# A minibinder for a thiamine-binding protein domain-containing protein

Target sequence: MEASVAIQVLPQFVESTEEVVRIVDEAIAYIQSEFPDAYVGPFETTIQGEYDHCMKVVAEVNRIVVAAGAPEVATYVKIFFAPEKGVLTTEEKITKYHLDEK

Starting binder: GEKYEVIVSVLATKIDKEGNESAEASYDGVVSDDDPDALYFILLQLRNALFDELGIDKNTTYKLDIVIIYRKIN

Co-folded model of the target and the binder:
Amino acid sequence: MEASVAIQVLPQFVESTEEVVRIVDEAIAYIQSEFPDAYVGPFETTIQGEYDHCMKVVAEVNRIVVAAGAPEVATYVKIFFAPEKGVLTTEEKITKYHLDEK
Amino acid sequence: GEKYEVIVSVLATKIDKEGNESAEASYDGVVSDDDPDALYFILLQLRNALFDELGIDKNTTYKLDIVIIYRKIN
């Protein structure tokens, strides 16, 4: 399932702007390690891929920020995704959920 | 060992092919957990919960607006 995901990490209670930048750079580096084509914008980093892989990154980035020195992080995530075309909405949704298909 | 407090707020919107919002659902959760994978599993299950609540349609885009507050606790 394809998703487009924008991630903004906002480290909280960090003592200096310089430390915030360092911590955010660590988060961005992690995101780029999982999604090399990530687009780094002025407020957020955007990734595109499978929902499960995107959610792995969304979950993990919080731990990275806290481990880098932020007592807390606020992370804002915007996601657009669609179900697989023709499997779930065109017809036979019951067929998809029947475990004993012939 | 180390523990985390995680607050997750989700607003999900079902958007049809014309761009009209046809349904909304929300989810809020709090987890205090020493399992580093707990948040990941919540985000995975979120998809299933939203499909159950909002339905599945090939002409639909789902928009999720998520806020995560994540902090280390002792």

All structures and outcomes here are computed predictions, not laboratory measurements.

## 1. L43P + D57E

The binder's helical L43 rests against target M55, V58 and A59 and hydrogen-bonds through its backbone to target Y51, while loop residue D57 has no lasting contact. The binder bearing L43P + D57E is predicted to engage the target less tightly than the running best, here the starting sequence. P43 keeps only M55, and E57 grazes target P83. Proline lacks an amide hydrogen and may distort the helix.

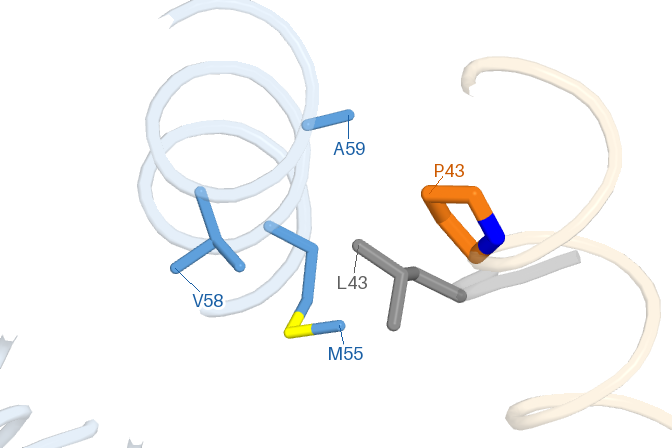
L43P beside target M55, V58 and A59, with the old side chain gray, the new one orange and target residues blue. The close-ups each come from a single predicted structure, whose polar contacts are dashed; some don't hold up in repeat predictions, and the text doesn't count them.

## 2. I68H + Y70F

In the binder's third strand, I68 and Y70 pair through their backbones with target T75 and V73, and the tyrosine also lies against target N62, R63 and V66. Predicted binding under I68H + Y70F is impaired. The pairing survives, H68 hydrogen-bonds to target N62, and F70 retains the tyrosine's contacts. Shielding a polar histidine from water may cost more than its new bond repays.

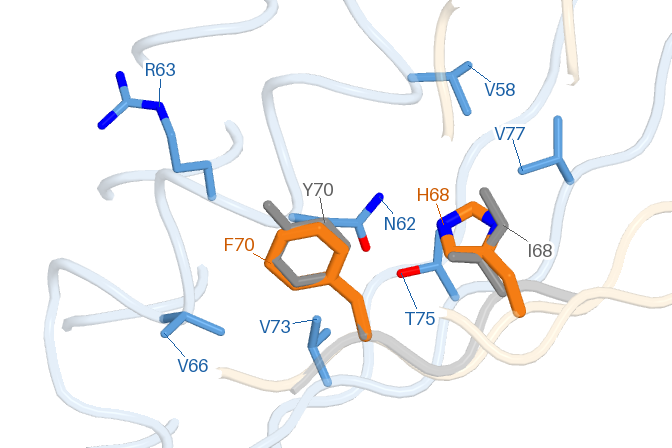
I68H + Y70F among target V58, N62, R63, V66, V73, T75 and V77.

## 3. Q45D + K58E

Binder Q45, in the helix, makes no regular contact, and loop residue K58 lies against target K85. If Q45D + K58E is introduced, binding is expected to improve, and this design becomes the running best. D45 stays clear of the target, while E58 brushes target F81 and P83. Binder L39, T61 and L64 gain contacts with target N62, A82 and Y51 respectively, though the helix gives up others. Separating two lysines may relieve repulsion, but neither change is tested alone.

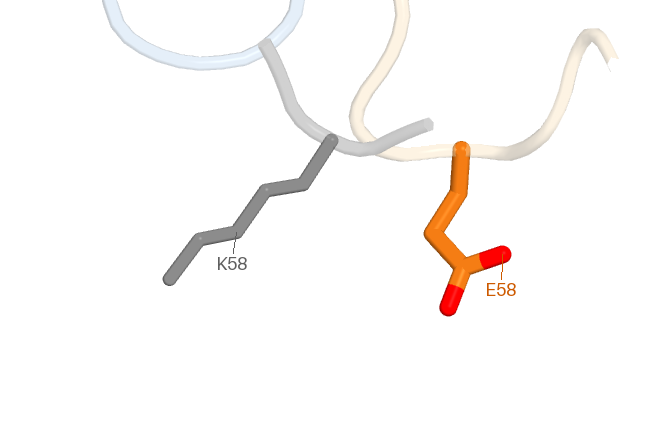
K58E, with the old binder laid onto the new pose and no target residue near enough to draw.

## 4. I66F + I68H

Binder strand residues I66 and I68 pair with target V77 and T75. Owing to I66F + I68H, the modelled complex weakens. F66 reaches target M55 and I79, and H68 again bonds to target N62. Added contacts need not mean a better fit: the rings may crowd the site, and the histidine is common to this design and design 2.

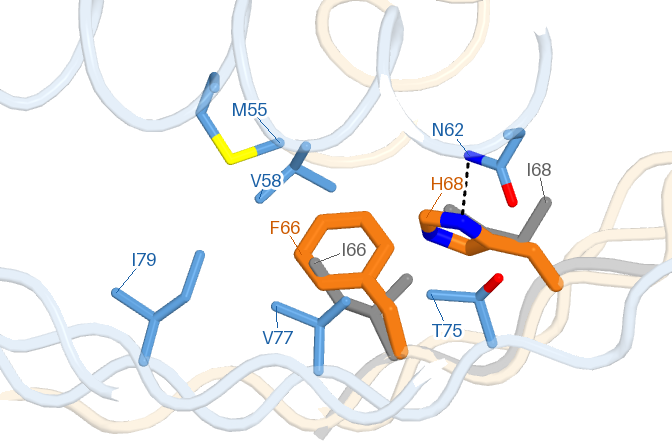
I66F + I68H near target M55, V58, N62, T75, V77 and I79.

## 5. E58Q + D65L

Binder E58 lightly touches target F81 and P83, and strand residue D65 skims target V77 and K78. Once E58Q + D65L is in the sequence, predicted affinity is lower. Q58 drifts toward target E84 and K85, and L65 settles against target K78. Both changes remove a negative charge near target lysines, which may explain the loss.

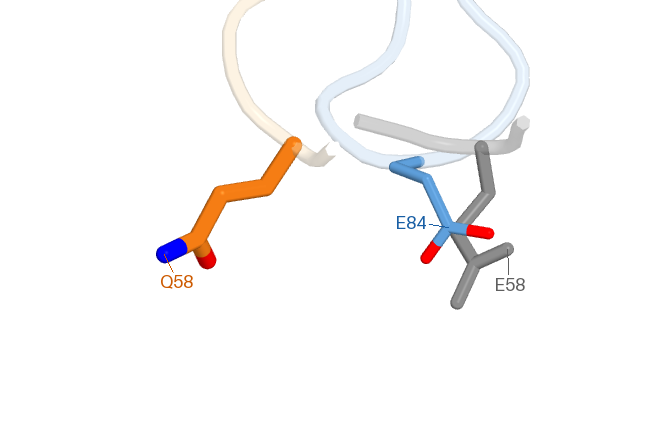
E58Q near target E84, with the old binder superimposed on the new pose.

## 6. E58K + Y70R

Binder E58 sits at the edge of the interface, whereas Y70 covers target N62, R63, V66 and V73. E58K + Y70R is likely a setback for predicted binding. K58 finds no steady partner, and R70 loses the side-chain contacts with N62 and V73 while bringing its positive charge close to R63. Repulsion and poorer packing are plausible causes.

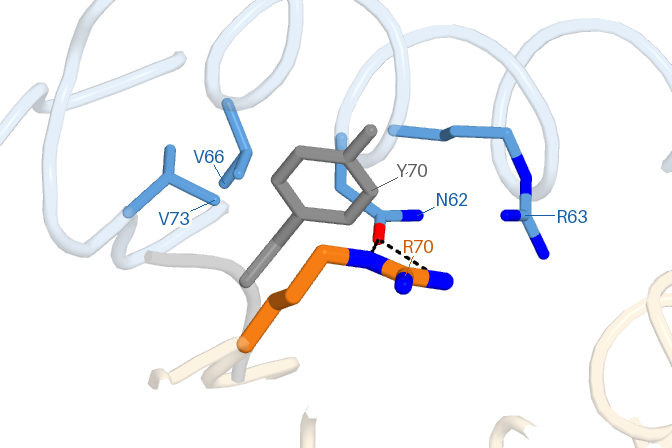
Y70R beside target N62, R63, V66 and V73.

## 7. R47A + N59P

R47 extends from the binder's helix to target Y51, and loop residue N59 just reaches target P83. With R47A + N59P, the modelled binder holds the target less tightly than the running best does. A47 scarcely touches Y51, P59 has no stable contact, and the packing gained in design 3 disappears. Alanine may be too short, or proline may constrain the loop.

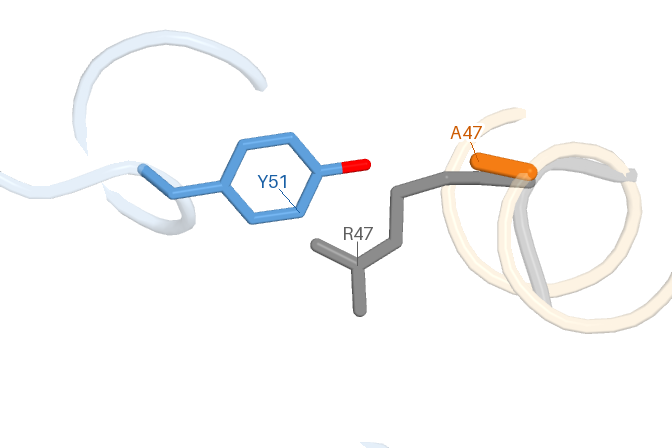
R47A near target Y51, with the old binder overlaid on the new pose.

## 8. L43K + I68F

Binder L43 leans on target M55, and I68 pairs with target T75. Under L43K + I68F, predicted binding is severely impaired. K43 trades M55 for a salt bridge with target D52, and binder Y40 loses target M55 and K56. F68 meets target V58, T75 and V77. A charge in a hydrophobic site, together with a bulky ring, probably unsettles the helix packing.

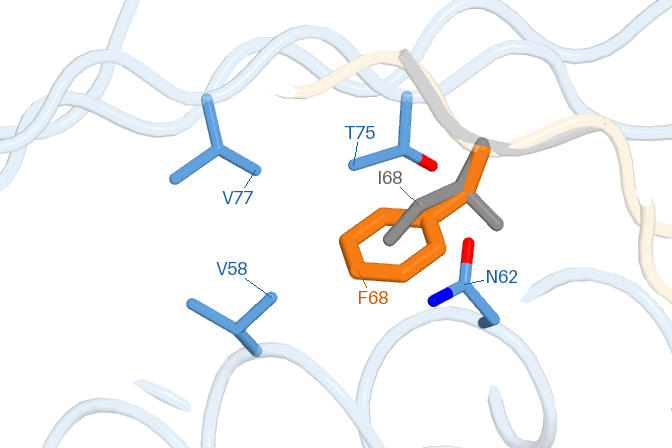
I68F among target V58, N62, T75 and V77.

## 9. E58K + I69P

Binder E58 grazes target F81 and P83, while strand residue I69 lies on target E72 and A74. If E58K + I69P is introduced, binding is expected to weaken. K58 meets target E84, but P69 only skims target V73 and A74. Proline suits a paired strand poorly, and the returning lysine may also contribute.

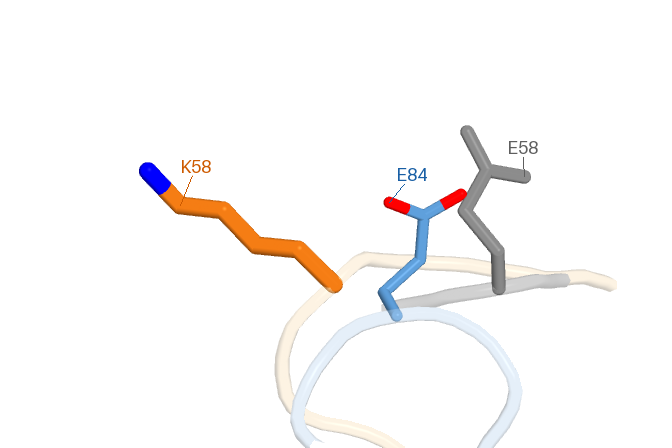
E58K near target E84, with the old binder laid onto the new pose.

## 10. Y62M + K63W

Binder Y62 meets target F81 through both backbone and side chain, and its strand neighbor K63 brushes target I79 and F80. With Y62M + K63W, the modelled complex stays about as strong as before, so the running best stands. M62 keeps both interactions, suggesting that a ring is dispensable here. W63 lies against F80 without evident benefit.

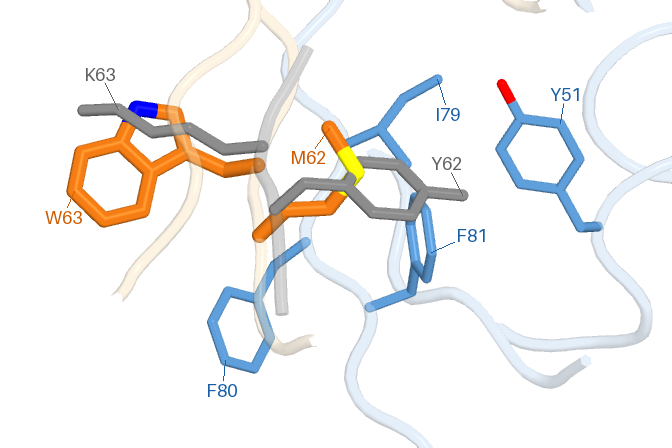
Y62M + K63W near target Y51, I79, F80 and F81.

## 11. L39V + D65F

The binder's helical L39 touches target A59 and N62, and D65 barely reaches target V77 and K78. Once L39V + D65F is in place, predicted affinity is essentially unchanged, and neither change is kept. V39 retains only A59, while F65 spreads over target Y76 and K78. The ring's packing may offset the lost charge and the shorter reach of valine.

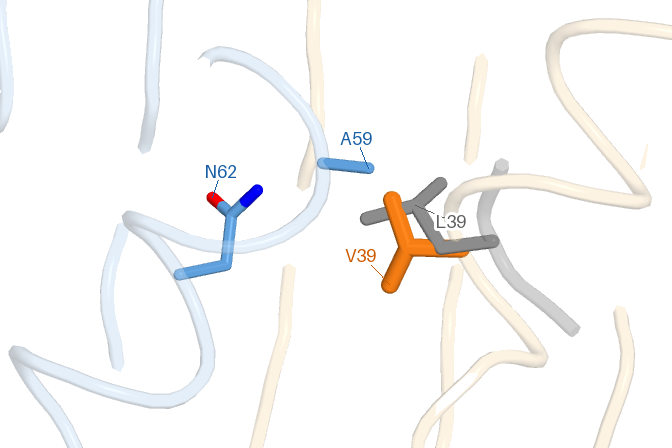
L39V beside target A59 and N62.

## 12. Y40A + I66V

Y40, on the binder's helix, covers target M55 and K56, and binder I66 pairs with and rests on target V77. Y40A + I66V is likely a wash for predicted binding and is not carried forward. A40 merely grazes target A59, while the new valine preserves the V77 interactions. Despite its size, the tyrosine seems to contribute little.

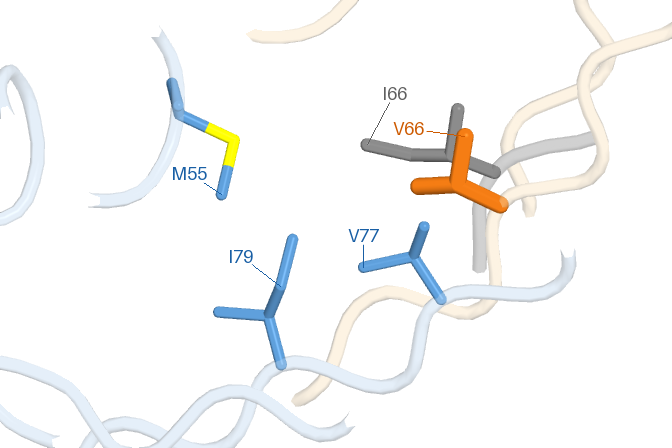
I66V near target M55, V77 and I79.

## 13. R47L + I69V

Binder R47 contacts target Y51, and I69 spans target E72 and A74. The binder bearing R47L + I69V is predicted to engage the target less tightly than the running best. L47 still meets Y51, but V69 loses A74 and the pose shifts. Position 47 may prefer a polar tip, or valine may leave a gap.

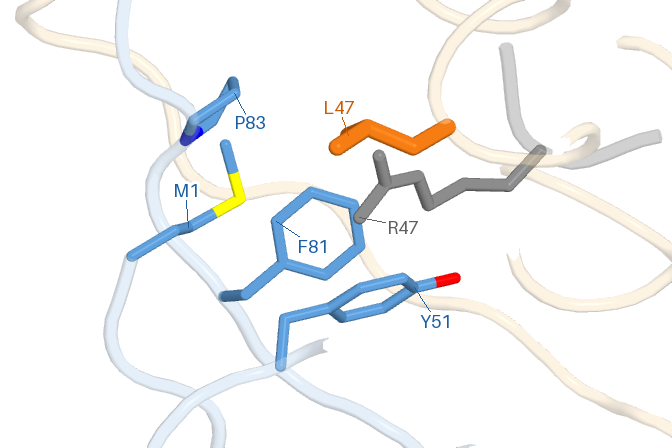
R47L near target M1, Y51, F81 and P83, with the old binder superimposed on the new pose.

## 14. T61I + Y62F

Binder loop residue T61 touches target F80 and A82, and Y62 pairs with target F81. Predicted binding under T61I + Y62F is preserved, leaving the running best in place. I61 additionally reaches target P83, and F62 keeps the tyrosine's interactions. Neither hydroxyl appears essential.

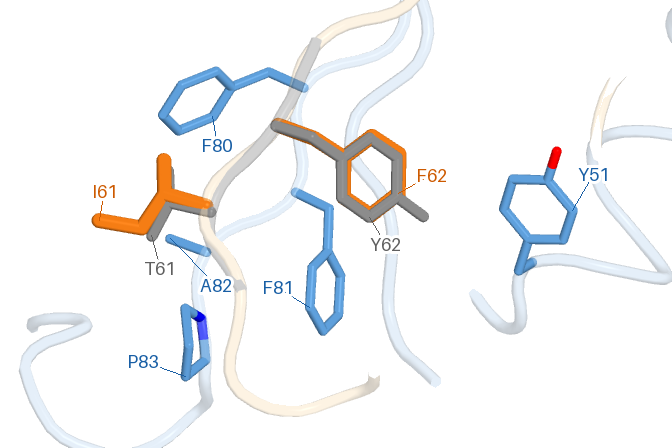
T61I + Y62F among target Y51, F80, F81, A82 and P83.

## 15. L43I + Y70F

Binder L43 sits on target M55, and Y70 on target N62, R63, V66 and V73. If L43I + Y70F is introduced, binding is expected to improve, making this the running best. Both new residues keep the same partners, and binder Y40 gains a hydrogen bond to target D52. A subtly better hydrophobic fit is possible, but the contacts do not settle the cause. The recurrence of Y70F casts further suspicion on I68H in design 2.

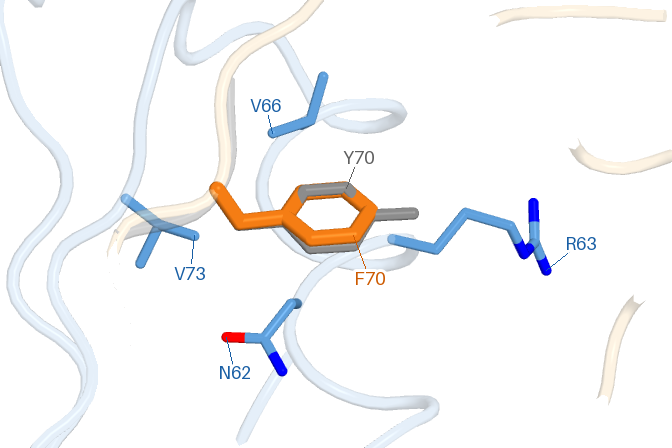
Y70F against target N62, R63, V66 and V73.

## 16. R47E + T61S

Binder R47 rests on target Y51, and T61 on target F80 and A82. With R47E + T61S, the modelled complex holds about as well as before, and the changes are dropped. E47 hydrogen-bonds to Y51, while S61 keeps only A82. Position 47 apparently needs no positive charge.

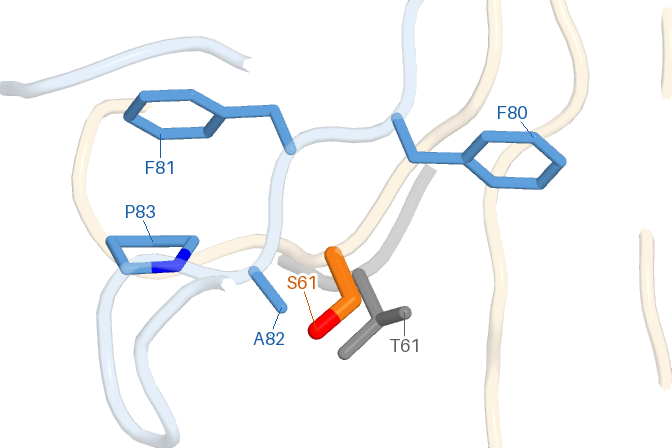
T61S near target F80, F81, A82 and P83.

## The best design

Design 15, carrying L43I + Q45D + K58E + Y70F, is the best overall, with a confidently modelled interface and better predicted binding than the start.

Final binder: GEKYEVIVSVLATKIDKEGNESAEASYDGVVSDDDPDALYFIILDLRNALFDELGIDENTTYKLDIVIIFRKIN

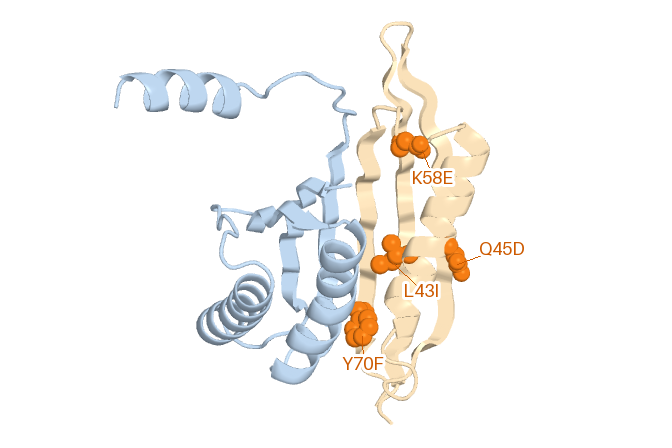
The whole final complex, with the target pale blue, the binder pale orange and side chains that differ from the start as orange spheres.

## What the predictions favor

The predictions favor a binder strand whose positions 62, 64, 66, 68 and 70 pair with the backbone of target F81, I79, V77, T75 and V73, alongside a helix resting on target Y51, M55 and A59. Because changes come in pairs, single-position preferences remain inferences.

On the binder, they point to branched hydrophobic side chains at 43, 66, 68 and 69, and an uncharged ring at 70 against target N62, R63 and V66. Position 62 accepts a ring or methionine, 47 suits a long polar side chain of either charge, and 58 appears to prefer glutamate. Positions 39, 40, 61 and 63 are more forgiving.

They disfavor proline in the helix or paired strand, positive charge at 43, 58 or 70, and rings at 68, even where these bring a new hydrogen bond or salt bridge.